Target, from a disease resistance protein family of the Malvaceae: MRGPNIVVSTLCNKCLKLGLRAFNGKKMVCSAECFPKLDSLTLLGLFYLEEWKVDEGAMPTLRHLEIENCRKLKMLPDGLRFITTLRYLKIERMPMAFQDKLVEGGEDFYKVQHVPSIILPTVYLSYDP

Starting binder, a nanobody (VHH): QVQLVESGGGLVQAGGSLRLSCAASGSISSFNSVGWYRQAPGKERELVAAIFIGRDKTYYADSVKGRFTISRDNAKNTVYLQMNSLKPEDTAVYYCAARDRSVGERYWGQGTQVTVSS

The two are predicted to dock like this:
């Protein structure tokens, strides 16, 4: 468990969900060789998280990433570009500026351009929960 | 499945203009974005211009800023790339691509050749 009040609500052999109060720090670091068998990662409501760093070699089998309601997170980590196994990325209830970085022409697009399926809400749609 | 069909490519002298069209088989309002990419022989496919559906926000690569304009016509479900002041280095196959909003898949057109002679 990382940091105080980490909540791991569901663990299958290959899945990790970090829920509300799971991490209260401002910076999260996934070092090389961390979570070597992880297929699915969900970051949900990490309200204090501002910076997420992923080193090359972290999460080498990751296929599915969801990030929801991490409202202080400013950008995706540069290291996602090394996770060539990633097949699905879903972003929900994130600031507009964060989402704008992930479309074609956005600052963070190069980090995830290899991902076949990327789900982003549009500005046409209401953000009602 | 959505189909994208490019048209408007051809041969043009340097300094000339072309307008590319990307016609969608369905409503373009179902996309997050539509982008124009190009690929010259022996080079990687690169993003040239994009329009964010719903916001009318646009992106241009530095190499085409001020010369190319992306636009759309919702009634015709078509996205355009107006290419002015063309240079030989603009020679490439141009592809349109769109990302579906609901399932997040990206669709590609077949490409249209643009050749700029000096």
């Amino acid at each position: 468990m990382r940091g105080p009040n980490i909540v791991v609500s569901t663990l299958c052999n290959k899945c990790l969900k970090l829920g509300l109060r799971a991490f209260n720090g401002k910076k999260m670091v996934c070092s090389a060789e961390c979570f070597p068998k992880l297929d699915s990662l969900t970051l949900l409501g990490l309200f204090y998280l501002e910076e997420w760093k992923v080193d090359e070699g972290a999460m080498p089998t990751l296929r599915h990433l969801e990030i929801e309601n991490c409202r202080k997170l400013k950008m995706l980590p540069d290291g996602l570009r090394f996770i060539t196994t990633l097949r699905y990325l879903k972003i929900e209830r994130m600031p507009m500026a964060f989402q704008d970085k992930l479309v074609e022409g956005g600052e963070d697009f190069y980090k995830v351009q290899h991902v076949p399926s990327i789900i982003l809400p549009t500005v046409y749609l209401s953000y009602d929960p | 499945q959505v189909q994208l069909v490019e048209s408007g490519g051809g041969l043009v002298q340097a300094g000339g203009s072309l307008r590319l069209s990307c016609a969608a088989s369905g409503s373009i309002s179902s996309f997050n974005s539509v982008g124009w990419y190009r690929q010259a022989p022996g080079k990687e496919r690169e993003l040239v211009a994009a329009i964010f559906i719903g916001r009318d926000k646009t992106y241009y690569a530095d190499s085409v800023k001020g010369r190319f304009t992306i636009s759309r016509d919702n009634a015709k479900n078509t996205v355009y790339l107006q290419m002015n002041s063309l240079k030989p280095e603009d020679t490439a196959v141009y592809y349109c691509a769109a990302r579906d909003r609901s399932v997040g898949e990206r669709y590609w057109g077949q490409g249209t050749q643009v050749t700029v002679s000096s």

The site combines helical target residues (Met96, Asp100, Phe109), a strand (Ser117 to Ile119) and loop residues including Val103, Glu104, Gly105, Pro116, Leu120 and Thr122. Numbering runs sequentially along each chain and follows no antibody scheme. Substitutions are always in the binder, and each variant is compared with the parent sequence, the best design up to that point. All structures and outcomes here are computed, and none has been checked by experiment.

## Variant 1

Q: What does p.Ser33Leu + p.Tyr59Ser + p.Gly104Leu do?

A: Computed binding falls sharply, and the complex cannot be modelled reliably. In the parent, CDR1 Ser33 hydrogen-bonds to target Glu104, CDR2 Tyr59 rests against target Gly105, and CDR3 Gly104 pairs backbone to backbone with target Ile118. All three contacts are put at risk together, so no single substitution can be blamed.

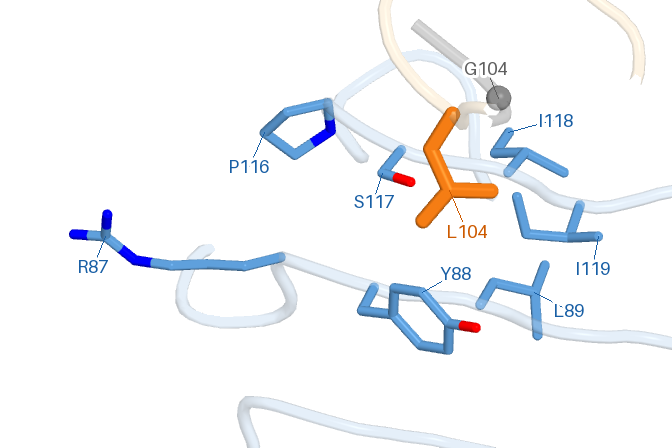
p.Gly104Leu overlaid on the parent's pose near target Pro116 to Ile119, with the old side chain gray, the new one orange and target residues blue. These views use one predicted model apiece and draw its polar contacts as dashes; only those that persist from model to model count as bonds in the text.

## Variant 2

Q: How does p.Glu105Leu, in CDR3, fare?

A: Predicted binding is essentially unchanged, so the parent stays. Glutamate only grazes target Pro116, while leucine packs against target Ser117. Framework Tyr37 meanwhile loses contact with target Glu104, which may offset the gain.

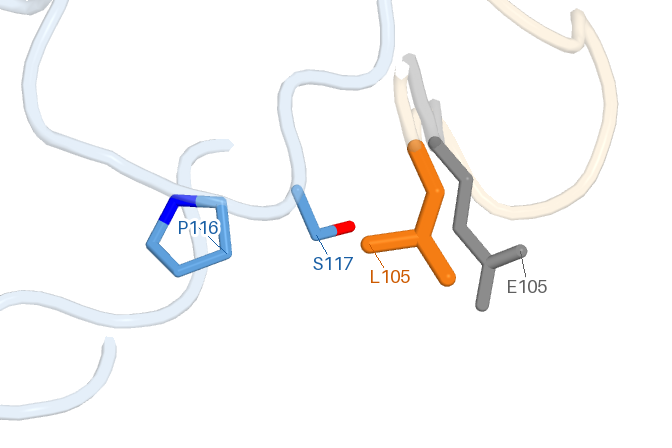
p.Glu105Leu beside target Pro116 and Ser117.

## Variant 3

Q: What is the effect of p.Gly104Arg?

A: This is a far poorer predicted binder, with no dependable pose. Binder Gly104 hydrogen-bonds to the backbone of target Ile118. Having no side chain, glycine can approach closely and adopt unusual backbone angles, and arginine probably prevents one or both.

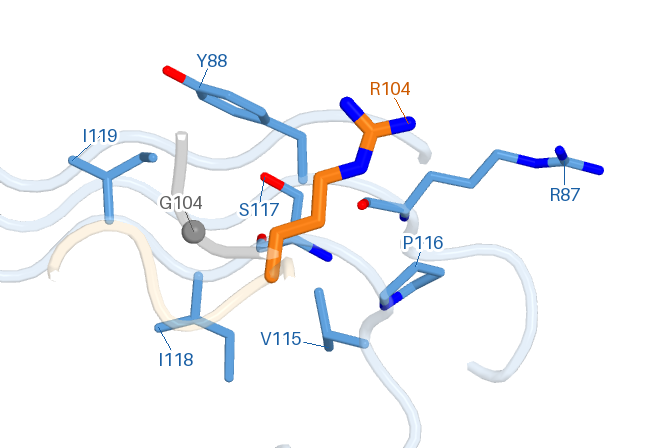
p.Gly104Arg superimposed on the parent's pose, with target Tyr88 and Val115 to Ile119.

## Variant 4

Q: What follows from p.Ala50Lys, in CDR2?

A: It is expected to hurt greatly, and the model finds no convincing placement. Binder Ala50 lightly touches target Glu104, so lysine might seem to offer a salt bridge. The likely obstacle is too little room for a long side chain.

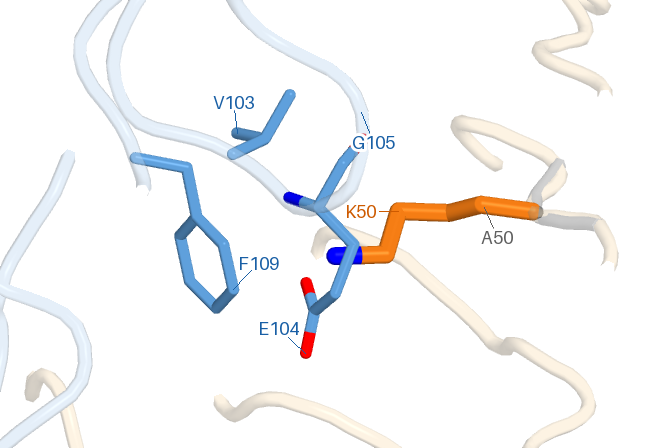
p.Ala50Lys set onto the parent's pose near target Val103, Glu104 and Gly105.

## Variant 5

Q: How does p.Ala50Pro + p.Arg99Lys compare with the parent?

A: Computed binding goes far down, leaving the pose uncertain. Proline could distort the binder's strand beside target Glu104, and lysine may not reproduce the packing of CDR3 Arg99 against target Ile118. Either could be responsible.

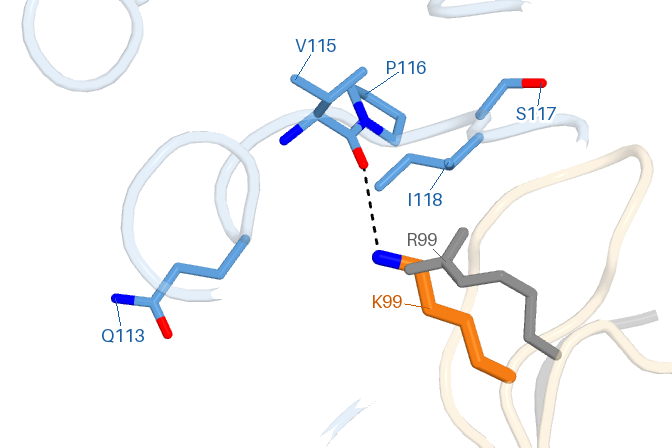
p.Arg99Lys with target Gln113 and Val115 to Ile118.

## Variant 6

Q: What happens with p.Ser33His + p.Lys57Arg + p.Glu105Leu?

A: The variant is a poorer predicted binder and lacks a trustworthy pose. In the parent, Ser33 hydrogen-bonds to target Glu104, CDR2 Lys57 forms a salt bridge with target Asp100, and Glu105 brushes target Pro116. Since p.Glu105Leu alone is neutral, suspicion falls on the bulkier residues at 33 and 57.

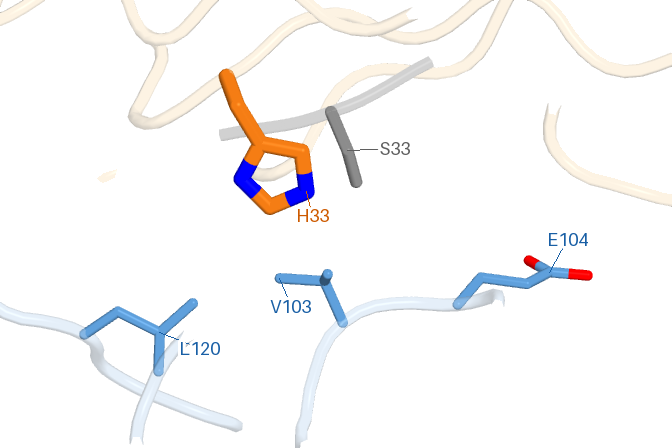
p.Ser33His near target Val103, Glu104 and Leu120.

## Variant 7

Q: What does p.Asn32Gln + p.Val103Thr change?

A: Computed binding goes up, and this becomes the parent sequence. CDR1 Asn32 barely reaches target Leu120 and Thr122, whereas the longer glutamine packs against Leu120 and hydrogen-bonds to its backbone. In CDR3, Thr103 keeps valine's backbone hydrogen bond to target Ser117. Binder Arg99 gains a salt bridge to target Glu104, while binder Tyr37 loses its packing there. The extra reach is a plausible cause, but neither substitution is tried alone.

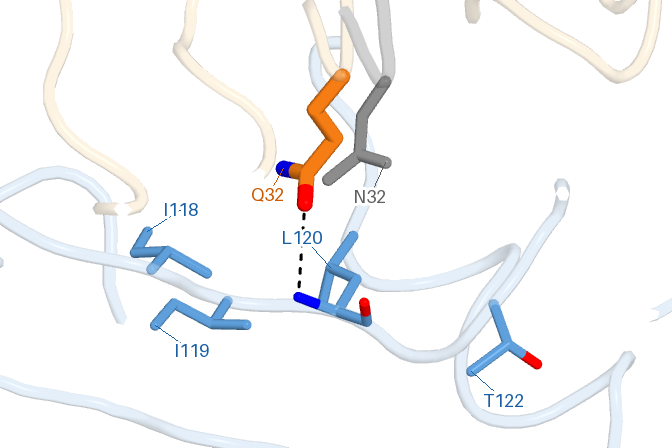
p.Asn32Gln alongside target Ile118, Ile119, Leu120 and Thr122.

## Variant 8

Q: How does p.Ser33Thr + p.Arg101Thr + p.Gly104Leu perform?

A: Predicted binding drops steeply, and no reliable complex emerges. Threonine retains the hydroxyl that binder Ser33 offers target Glu104, and CDR3 Arg101 only skims target Ile119. Replacing the glycine paired with target Ile118 is the likeliest cause, given Variant 3.

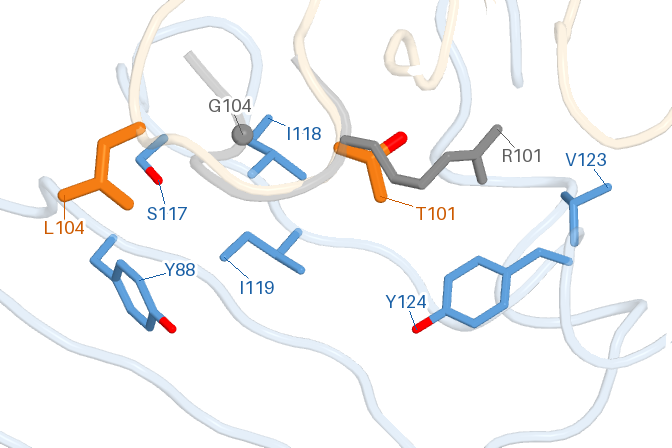
p.Gly104Leu and p.Arg101Thr overlaid on the parent's pose, with target Ser117 to Ile119, Val123 and Tyr124.

## Variant 9

Q: What does p.Glu105Leu do in the current parent?

A: It gives a better predicted binder and is carried forward. Faint contacts with target Pro116 and Ser117 become real packing against both, consistent with a nonpolar side chain suiting the proline ring. The same substitution is neutral in Variant 2, so its value depends on the surrounding sequence.

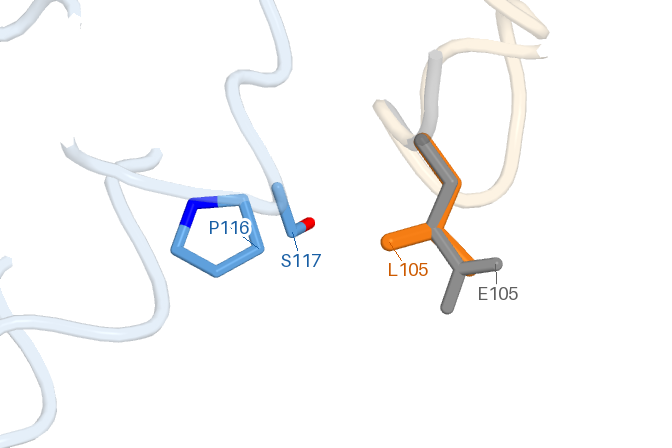
p.Glu105Leu next to target Pro116 and Ser117.

## Variant 10

Q: What is the result of p.Arg106Gln, in CDR3?

A: Computed binding holds about level, and the parent is kept. Binder Arg106 forms a salt bridge with target Glu104 in the starting design, but by now only grazes target Phe109 and Pro116. Glutamine touches target Glu104 and Pro116 just as lightly, so little seems to be at stake.

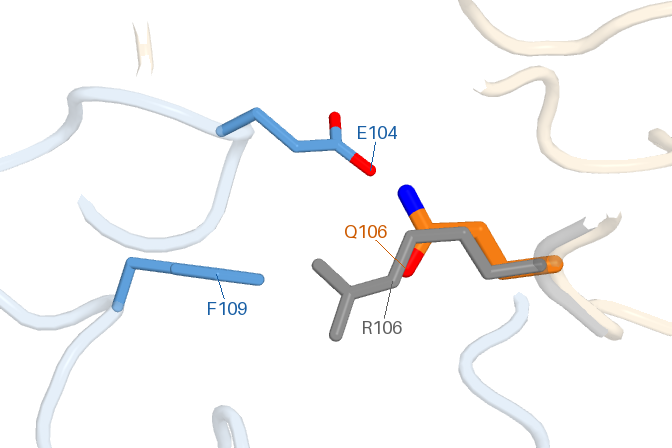
p.Arg106Gln with target Glu104 and Phe109.

## Variant 11

Q: How does p.Phe52Asn, in CDR2, turn out?

A: It makes no real difference to predicted binding and is not adopted. Both side chains pack against target Val103, suggesting that this contact does not require an aromatic ring.

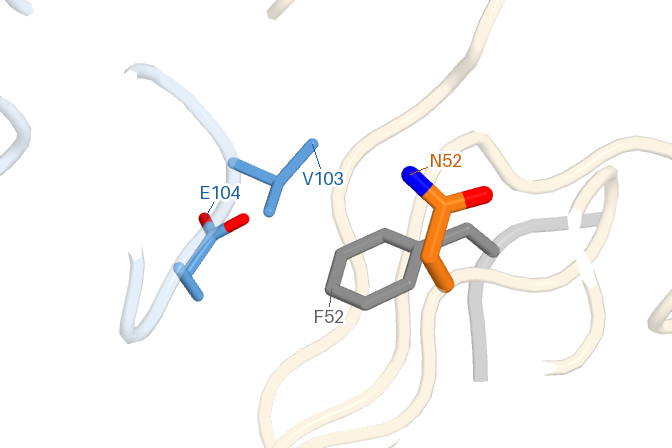
p.Phe52Asn beside target Val103 and Glu104.

## Variant 12

Q: What comes of p.Arg101Gln + p.Gly104Arg?

A: The pair is expected to hurt severely, and its pose is unresolved. In the parent, Arg101 lies against target Thr122 and Gly104 bonds to the backbone of target Ile118. The large loss with p.Gly104Arg alone could explain this result, leaving the effect of glutamine unknown.

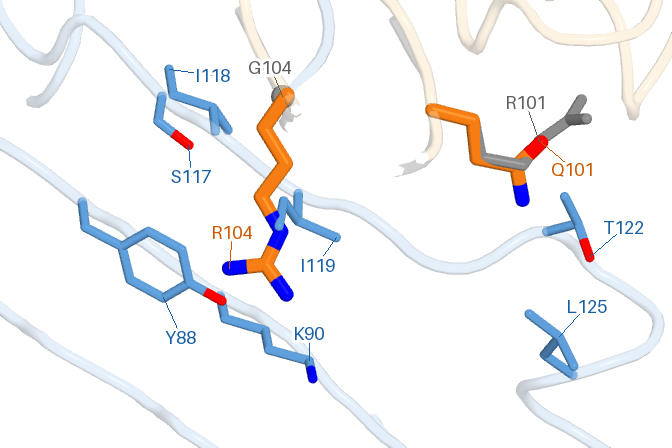
p.Gly104Arg and p.Arg101Gln placed on the parent's pose, with target Ser117 to Ile119 and Thr122.

## Variant 13

Q: What does p.Ser29Leu + p.Phe52Asn + p.Gly54Val do?

A: The combination is expected to help, and all three substitutions enter the parent sequence. CDR1 position 29 has no steady target contact before or after, Asn52 still packs against target Val103, and CDR2 position 54 gives up a faint touch on target Thr122. Binder Ala50 now packs against target Glu104. However, the binder loses the Gln32 hydrogen bond to target Leu120, the Arg99 salt bridge to target Glu104 and the Leu105 packing on target Pro116. These contacts do not explain the gain.

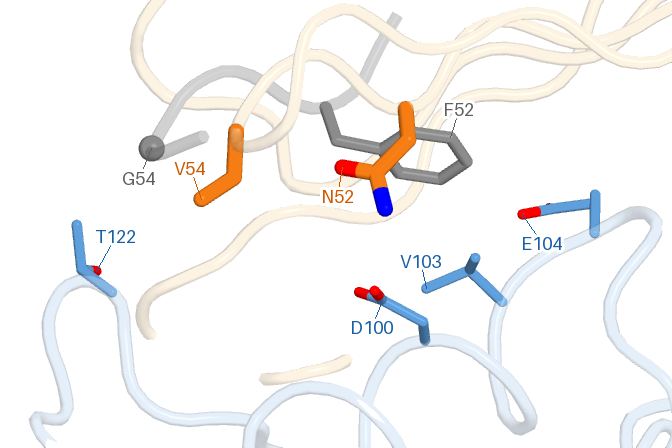
p.Phe52Asn and p.Gly54Val near target Asp100, Val103, Glu104 and Thr122.

## Variant 14

Q: How does p.Arg99Thr + p.Arg101Phe fare?

A: It is a much poorer predicted binder. Binder Arg99 packs against target Ile118, whereas the short threonine merely brushes target Glu104. Phe101 packs on target Thr122, which arginine hardly touches. Binder Gln32 also gains a hydrogen bond to the backbone of target Ile118, and binder Tyr37 packs against and hydrogen-bonds to target Glu104. Losing Arg99 may outweigh these additions, although the two substitutions are not separated.

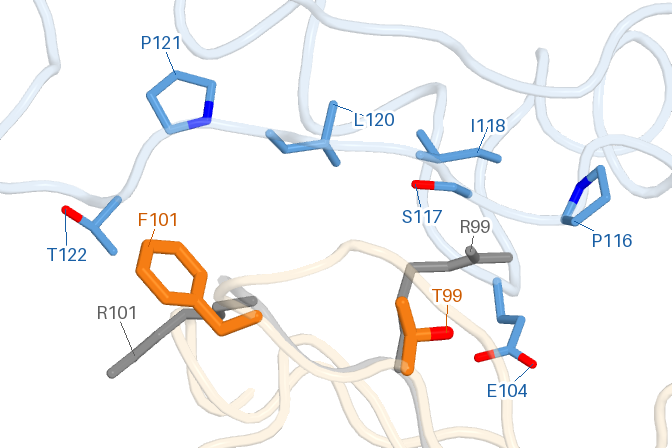
p.Arg101Phe and p.Arg99Thr with target Glu104, Ile118, Leu120 and Thr122.

## Variant 15

Q: What is the effect of p.Arg55Met, in CDR2?

A: Computed binding goes down. Methionine preserves arginine's packing against target Met96 and Asp100 but cannot form its salt bridge with Asp100. This points to the positive charge as a contributor beyond the packing.

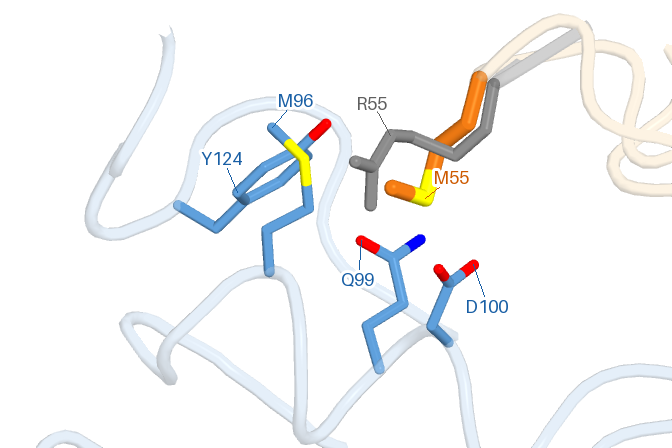
p.Arg55Met near target Met96, Gln99, Asp100 and Tyr124.

## Variant 16

Q: What happens with p.Arg99His + p.Thr103Leu + p.Gly104His?

A: Predicted binding suffers a large loss, and no credible pose is found. All three binder positions meet the target strand: Arg99 packs on Ile118, Thr103 bonds through its backbone to Ser117, and Gly104 pairs with Ile118. Crowding at 104 fits earlier results, but the other two may contribute.

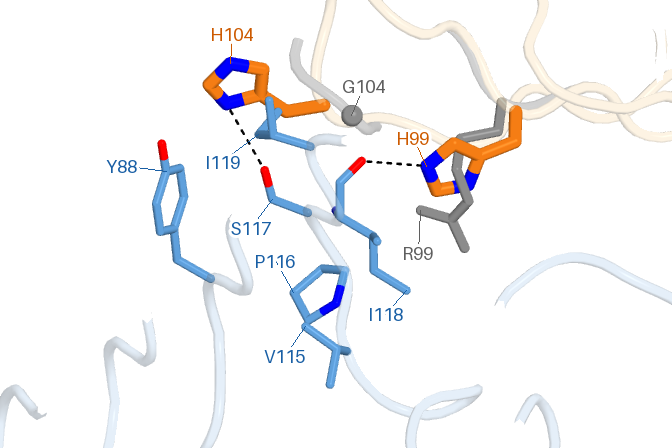
p.Gly104His and p.Arg99His with target Tyr88 and Val115 to Ile119.

## Variant 17

Q: How does p.Tyr59Phe + p.Gly104Ala + p.Arg106Lys compare with the parent?

A: Computed binding is far lower, with the pose in doubt. Phenylalanine keeps the ring that binder Tyr59 lays against target Gly105, and lysine keeps the charge of binder Arg106, whose contacts are marginal. Even a methyl group at binder position 104 may therefore disturb the pairing with target Ile118, though alanine is not tried alone.

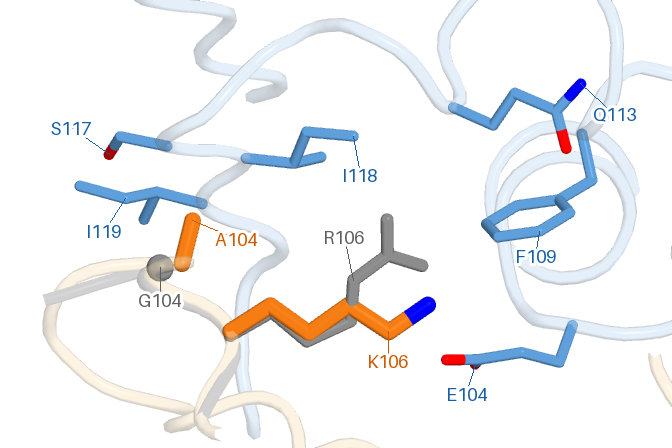
p.Gly104Ala and p.Arg106Lys superimposed on the parent's pose, with target Glu104, Phe109, Gln113 and Ser117 to Ile119.

## The resulting design

The best design overall is Variant 13: QVQLVESGGGLVQAGGSLRLSCAASGSILSFQSVGWYRQAPGKERELVAAINIVRDKTYYADSVKGRFTISRDNAKNTVYLQMNSLKPEDTAVYYCAARDRSTGLRYWGQGTQVTVSS

It carries p.Ser29Leu + p.Asn32Gln + p.Phe52Asn + p.Gly54Val + p.Val103Thr + p.Glu105Leu. It is a far better predicted binder than the starting design, and its interface is modelled with confidence.

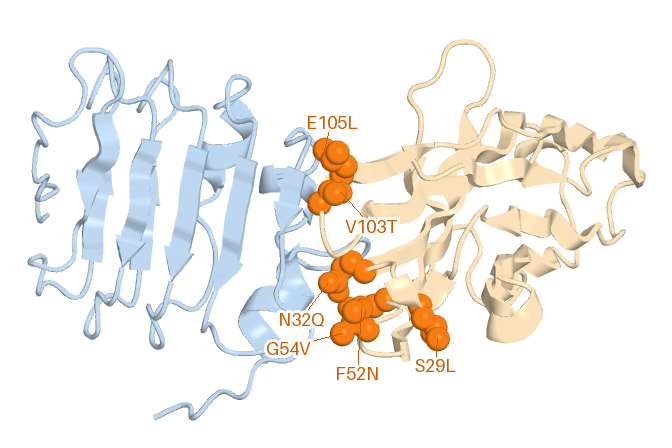
The whole final complex, with the target pale blue, the binder pale orange and side chains that differ from the start as orange spheres.

## What this target wants

The predictions favor a CDR3 that lies close against the target strand, with backbone hydrogen bonds from binder Thr103 to target Ser117 and from binder Gly104 to target Ile118. Glycine is the safest choice at 104, since every variant replacing it has far lower computed binding. Nearby, the models favor a long arginine at binder position 99 against target Ile118 and, in this background, a nonpolar leucine at 105 against target Ser117.

Around target Glu104, they favor small binder residues: serine at 33 for its hydrogen bond and alanine at 50, with framework Leu47 adding packing. Target Asp100 is best met by a positive charge at binder position 55. Binder Gln32 reaches target Val103 and Leu120, and binder Tyr59 covers target Gly105, though neither is tested in isolation. Binder positions 52 and 106 appear more forgiving, accepting asparagine and glutamine respectively.

The predictions argue against any side chain at binder position 104, a long one at 50 and an uncharged one at 55, and they suggest caution in replacing binder Ser33 or Arg99.